# Editing a minibinder against an ECF sigma factor

The target is an RNA polymerase sigma-70 factor (ECF subfamily) from Flavobacteriaceae.

Target sequence: MNLCNHKTFETVYKKYSDGLYNYLYYTFGNQIEAEDVTQNVFLKLWERCKTVSLENIKSYLYTLGRNECLNIKKHEKVKIVFQKQKISDVNIESPEFNLEKNEFEQKLELVISNLKDGERQVFLMNRIDKKKYREIAEELNLSVKTIEKRMHNALVYLRTNVKEFNR

Starting binder: MSSEEEEEEEDEELEKALEKYLKQALEKLERFMKMLSDPGFAKSDAFLKFLKQAVQNMKLIMEAARALREVRRRRRRRRRR

Here is the predicted structure of the unmutated complex.
Amino acid sequence: MNLCNHKTFETVYKKYSDGLYNYLYYTFGNQIEAEDVTQNVFLKLWERCKTVSLENIKSYLYTLGRNECLNIKKHEKVKIVFQKQKISDVNIESPEFNLEKNEFEQKLELVISNLKDGERQVFLMNRIDKKKYREIAEELNLSVKTIEKRMHNALVYLRTNVKEFNR
Amino acid sequence: MSSEEEEEEEDEELEKALEKYLKQALEKLERFMKMLSDPGFAKSDAFLKFLKQAVQNMKLIMEAARALREVRRRRRRRRRR
């Protein structure tokens, strides 16, 4: 198969784009950045279509996405400027708007984005993907005890920072 | 350090960051436009999603350019005092 063929490229995009987005969001905690980086990864794939093989394509895409997310943190100062000036109609975080999400979901997403990366990853794998601690431990190559500790720390952070979690 | 000296250091760093961001963002936009112009890609289900990204990139570039001009103007005023 040749990735420069549009059918082949589209097949890879459909197969991996949602998974890549989830991986980036779970790891880095920012939905808007995860969406942007997912598209950037497939732009790079399109440009490199002659040199990238289909073997291990998932790992290749995930590595590109992770590296791109790490590079985005270099632009934090520019993002603060856009937010502070408020003289622009342009939403630098997302053009898709947050109109579909209620206030609690928006607050929860912000607090989740502030979790440590490993804690956020474990929390979302368990709560959204419904994976058991043993499954998470196998996928991350960590002990179940480590998974339990990360989950505990995530829940403590959420209880401290989201009053709806204190019942 | 005085409040004005802190502002100048922040503006100097900000100007450099905006210049780097603009250079990279313009290069990225050109790459997106090349992809969107490919007839094979234009037929794909992903086309609209990539087009929306390109439009967002254009808007961010315009805002960054405006911010860069404002920072440069602020810095010029400080140097003339």

Every structure and outcome here is computed, with a model's score of the interface standing in for an experiment.

## 1. R66→A

Problem: R66, in the binder's third helix, has no consistent partner on the target. What happens when it is trimmed to alanine?

Solution: The edit is predicted to be tolerated, and the starting design remains the current lead. The pose shifts and A66 just grazes target I87, suggesting that the arginine contributes little.

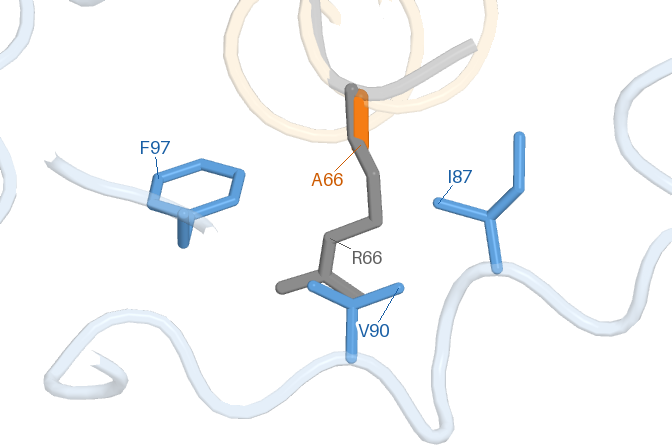
R66→A near target I87, V90 and F97, with the old side chain gray, the new one orange and target residues blue. The close-ups each come from a single predicted structure, whose polar contacts are dashed; the description keeps to bonds found in a majority of the models.

## 2. F41→I

Problem: Binder F41, in helix 2, rests against target F9. How does isoleucine compare?

Solution: The two are about level by the score, so F41 stays. In a shifted pose, I41 touches target F9 and W46. Binder F50 gains contact with F9, while binder D45 stops packing against target K14, changes that may offset each other.

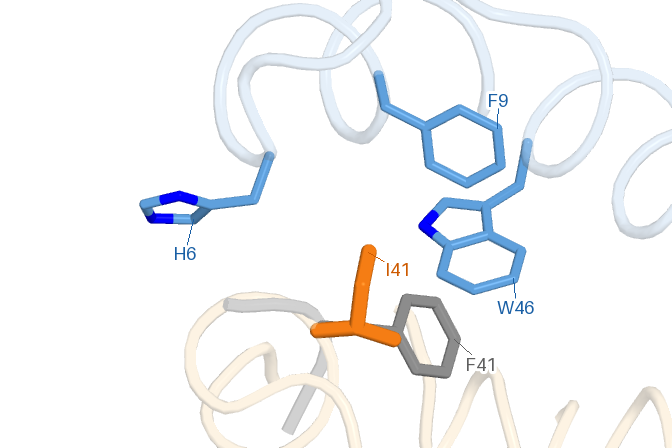
F41→I with target H6, F9 and W46.

## 3. F50→Y

Problem: Binder F50, in helix 3, sits among target Y13, Q39 and F42. What does adding a hydroxyl do?

Solution: It is predicted to be severely damaging, and F50 is retained. The model cannot place this variant reliably. Possibly the largely aromatic site lacks room or a hydrogen-bond partner for the hydroxyl.

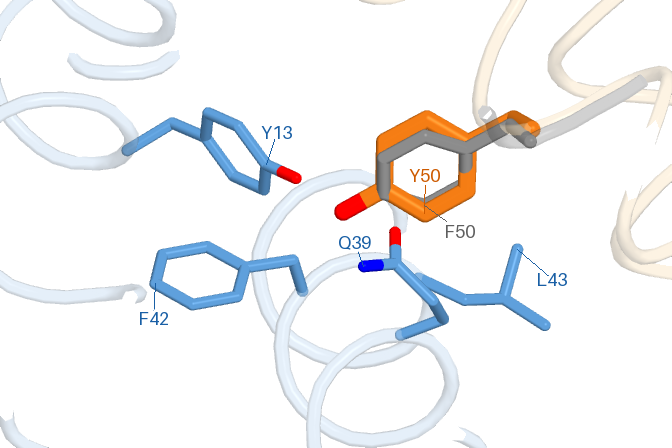
F50→Y laid onto the earlier pose, with target Y13, Q39, F42 and L43.

## 4. F32→Y

Problem: Binder F32, in helix 1, lies against target Q39 and L43. How does tyrosine fare here?

Solution: This variant outperforms in silico and becomes the current lead. Y32 still touches target L43 and hydrogen-bonds to the backbone of target N40, while binder D38 gains a hydrogen bond to target H6. The hydroxyl probably helps because it finds a polar partner while the ring stays packed.

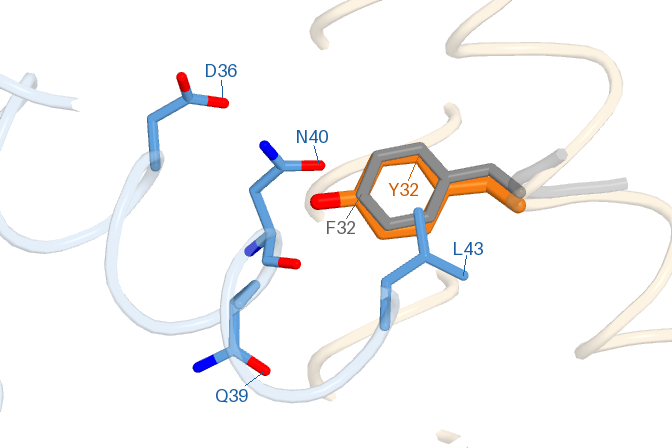
F32→Y with target D36, Q39, N40 and L43.

## 5. A64→I

Problem: Binder A64, in helix 3, meets target F82. What follows from a larger hydrophobic side chain?

Solution: Isoleucine is predicted to impair binding and is dropped. I64 still touches F82, but the pose moves and binder Q24 loses its hydrogen bond to target H75. The branched side chain may be too bulky for this close approach.

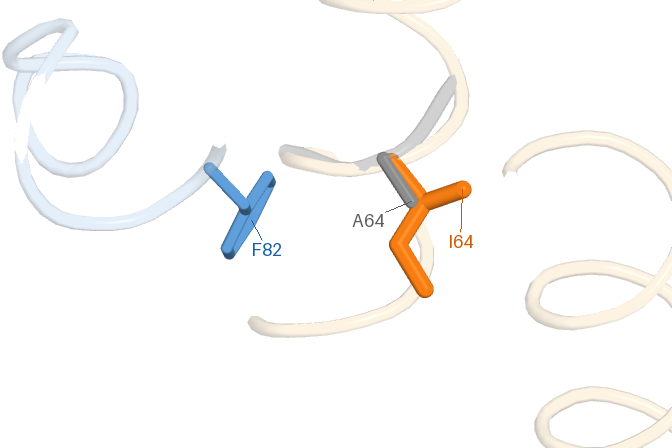
A64→I beside target F82, with the old binder laid onto the new pose.

## 6. D45→I

Problem: Binder loop residue D45 makes a backbone hydrogen bond to target E10, with their negative charges close together. What if isoleucine takes its place?

Solution: The score hardly moves, and D45 stays. I45 preserves the backbone bond and leans on target K14. Relief from repulsion may be cancelled elsewhere, as binder E63 nears target D89 and binder Q24 loses its bond to target H75.

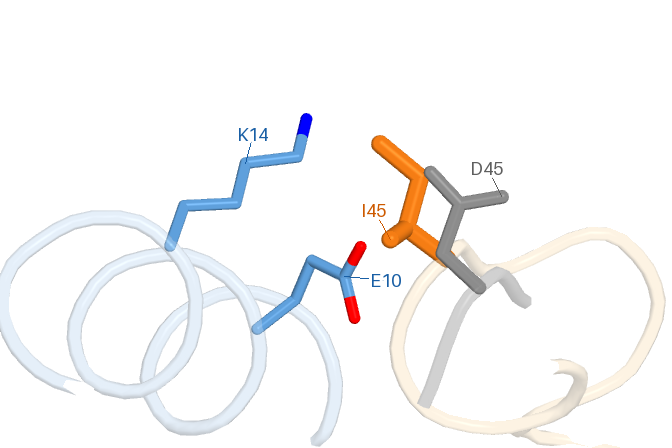
D45→I with target E10 and K14.

## 7. K49→Y

Problem: Binder K49, in helix 3, lies along target Y13. How does an aromatic ring do in its place?

Solution: The edit is predicted to destabilize the complex greatly, so K49 remains. No dependable pose emerges to explain why. A flexible lysine may fit beside Y13 where a rigid ring cannot.

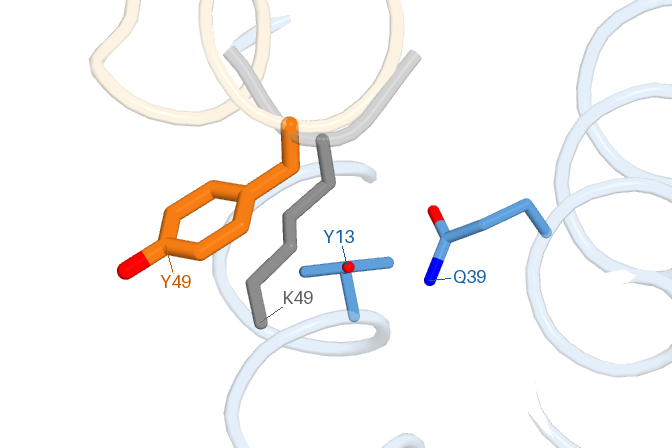
K49→Y laid onto the earlier pose, with target Y13 and Q39.

## 8. G40→E

Problem: Binder G40, in helix 2, only brushes target H6. What comes of giving it a glutamate side chain?

Solution: The edit is predicted to improve binding and joins Y32 in the current lead. E40 fits against target N5, H6 and W46, hydrogen-bonding to both the backbone and side chain of H6. Binder D38 gives up its bond to H6, but binder K43 now touches that histidine, and binder Y21 reaches target H75. Glutamate plausibly supplies reach and hydrogen-bond acceptors that glycine lacks.

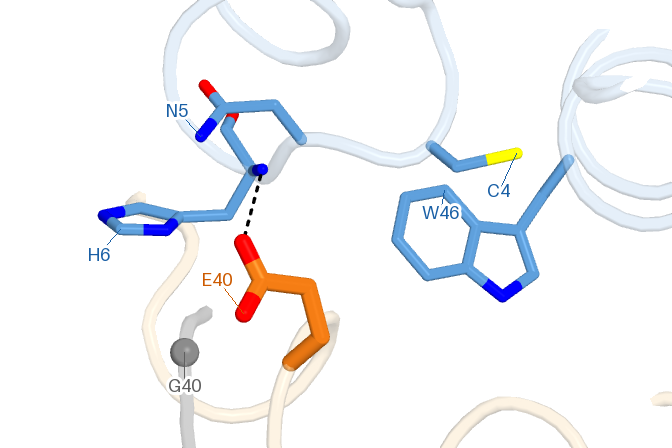
G40→E with target C4, N5, H6 and W46.

## 9. A46→V

Problem: Binder A46, early in helix 3, contacts target Y13. What is the effect of valine's extra bulk?

Solution: Valine is superior by the score and is carried forward with Y32 and E40. The pose adjusts, V46 touches both target F9 and Y13, and binder S44 settles against target E10. The added carbons likely fill space beside the two rings.

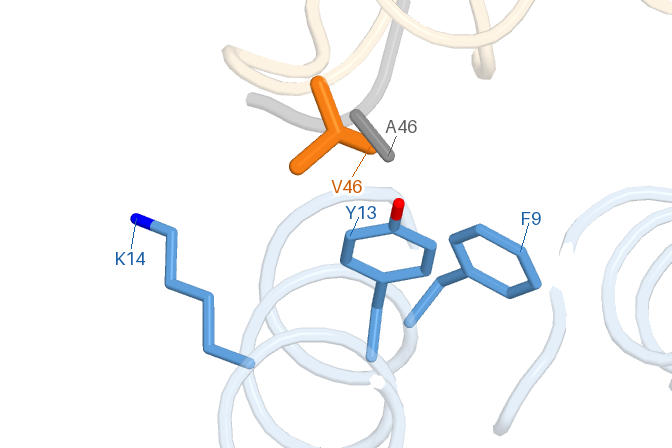
A46→V with target F9, Y13 and K14, the old binder laid onto the new pose.

## 10. F47→Y

Problem: Binder F47, in helix 3, makes no lasting contact with the target. Does a hydroxyl matter here?

Solution: It makes little difference in silico, and the current lead stands. Although the pose shifts, Y47 also lacks a regular partner, which probably explains the indifference.

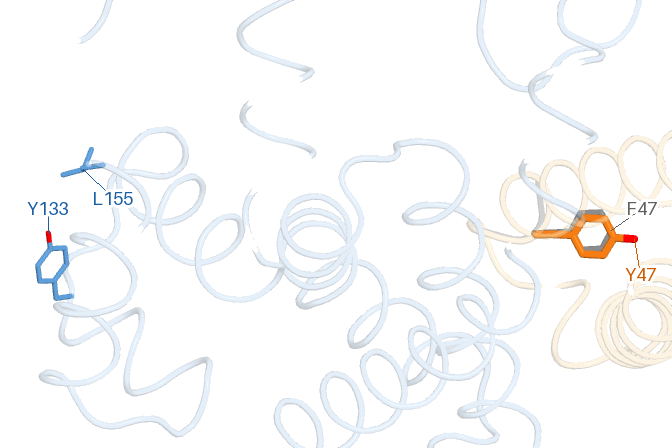
F47→Y with target Y133 and L155.

## 11. V55→M

Problem: Binder V55, in helix 3, has no firm target contact. What does the longer methionine change?

Solution: Predicted binding is essentially unchanged, so V55 stays. With the binder repositioned, M55 skims target I128, apparently too lightly to count.

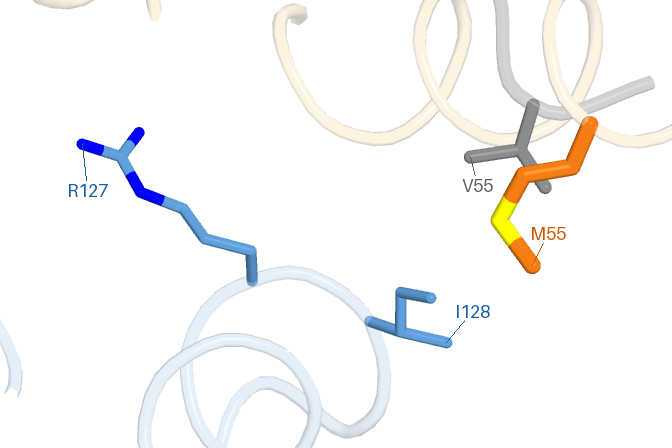
V55→M with target R127 and I128.

## 12. R66→A

Problem: Binder R66 still lacks a consistent partner. How does alanine fare alongside Y32, E40 and V46?

Solution: Again it is predicted to be tolerated but is not adopted. The pose moves and A66 holds no contact, consistent with a position outside the main interface.

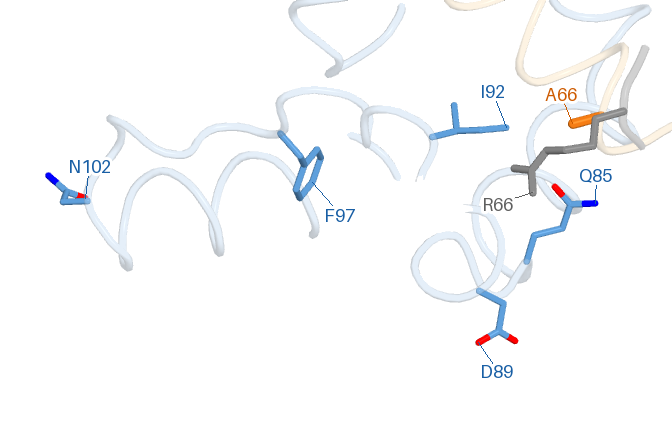
R66→A with target Q85, D89, I92, F97 and N102.

## 13. L14→I

Problem: Binder L14, in helix 1, presses against target V81. Does moving the side chain's branch point matter?

Solution: The variant roughly ties the current lead by the score, and L14 remains. I14 meets the same valine, so either hydrophobic shape seems to serve.

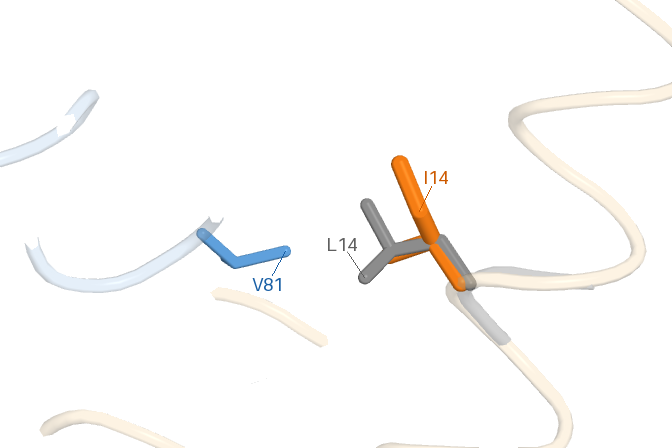
L14→I beside target V81, with the old binder laid onto the new pose.

## 14. L48→F

Problem: Binder L48, in helix 3, does not reliably reach the target. What happens with phenylalanine?

Solution: The edit is predicted to be neutral and is left out. Despite a change of pose, F48 finds no regular partner, so its ring presumably adds nothing to the interface.

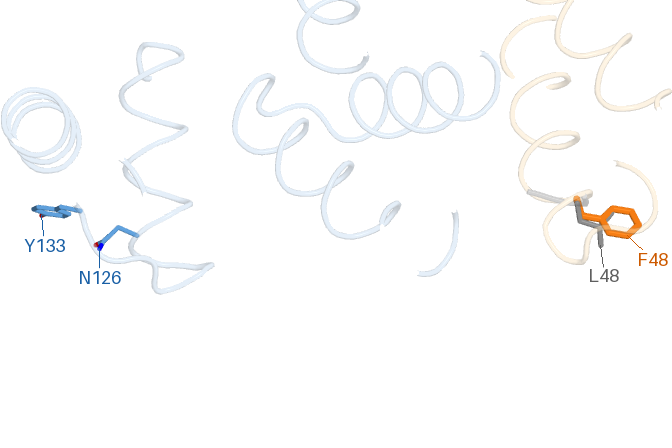
L48→F with target N126 and Y133.

## 15. I61→V

Problem: Binder I61, in helix 3, has no persistent target contact. What does removing one carbon do?

Solution: The variant performs comparably in silico, and I61 is kept. V61 likewise stays disengaged, and a new contact between binder E63 and target F82 brings no evident benefit.

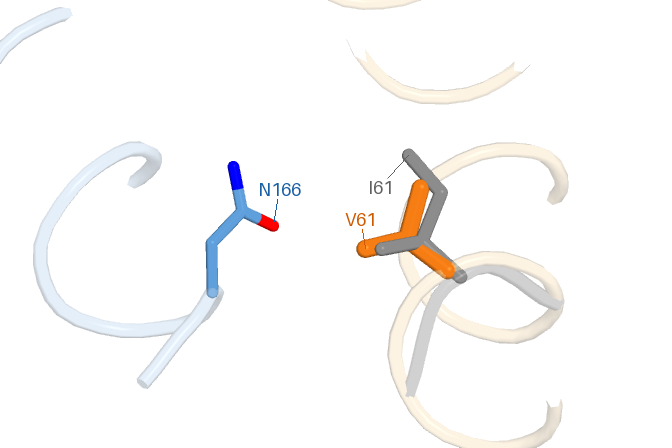
I61→V near target N166, with the old binder laid onto the new pose.

## What the predictions favor

The best design overall carries F32→Y/G40→E/A46→V. It far outperforms the start in silico, and its interface is confidently modelled.

Final binder: MSSEEEEEEEDEELEKALEKYLKQALEKLERYMKMLSDPEFAKSDVFLKFLKQAVQNMKLIMEAARALREVRRRRRRRRRR

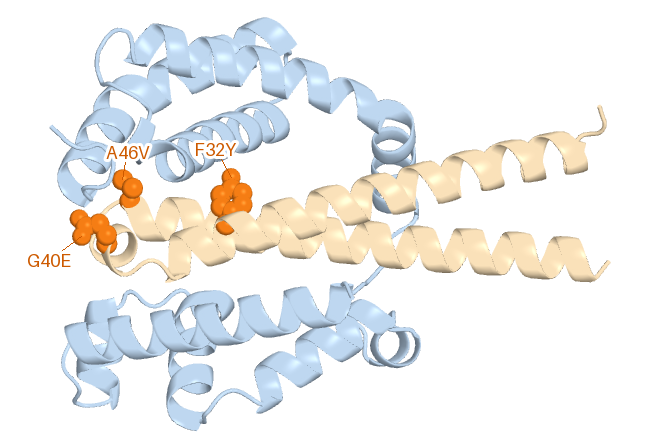
The final complex, with the target pale blue, the binder pale orange and the F32→Y/G40→E/A46→V side chains as orange spheres.

The predictions favor a hydrophobic core, in which binder M35, F41, V46 and F50 cover target F9, Y13, F42, L43 and W46. Position 46 prefers valine to alanine, while position 41 accepts phenylalanine or isoleucine. In a second patch, binder L14, L18, Y21 and A64 cover target V78, V81 and F82.

Around the core, the model rewards polar groups that find partners: tyrosine at binder position 32 for the backbone of target N40, and glutamate at 40 for target H6. Binder E13, K28, R31 and D45 form salt bridges with target K77, D36, E47 and K14, respectively, though only D45 is tested and it appears replaceable.

The predictions argue against tyrosine at binder positions 49 and 50 and isoleucine at 64, favoring lysine, phenylalanine and the small alanine there. They offer little reason to edit positions 47, 48, 55, 61 or 66, which scarcely engage this target.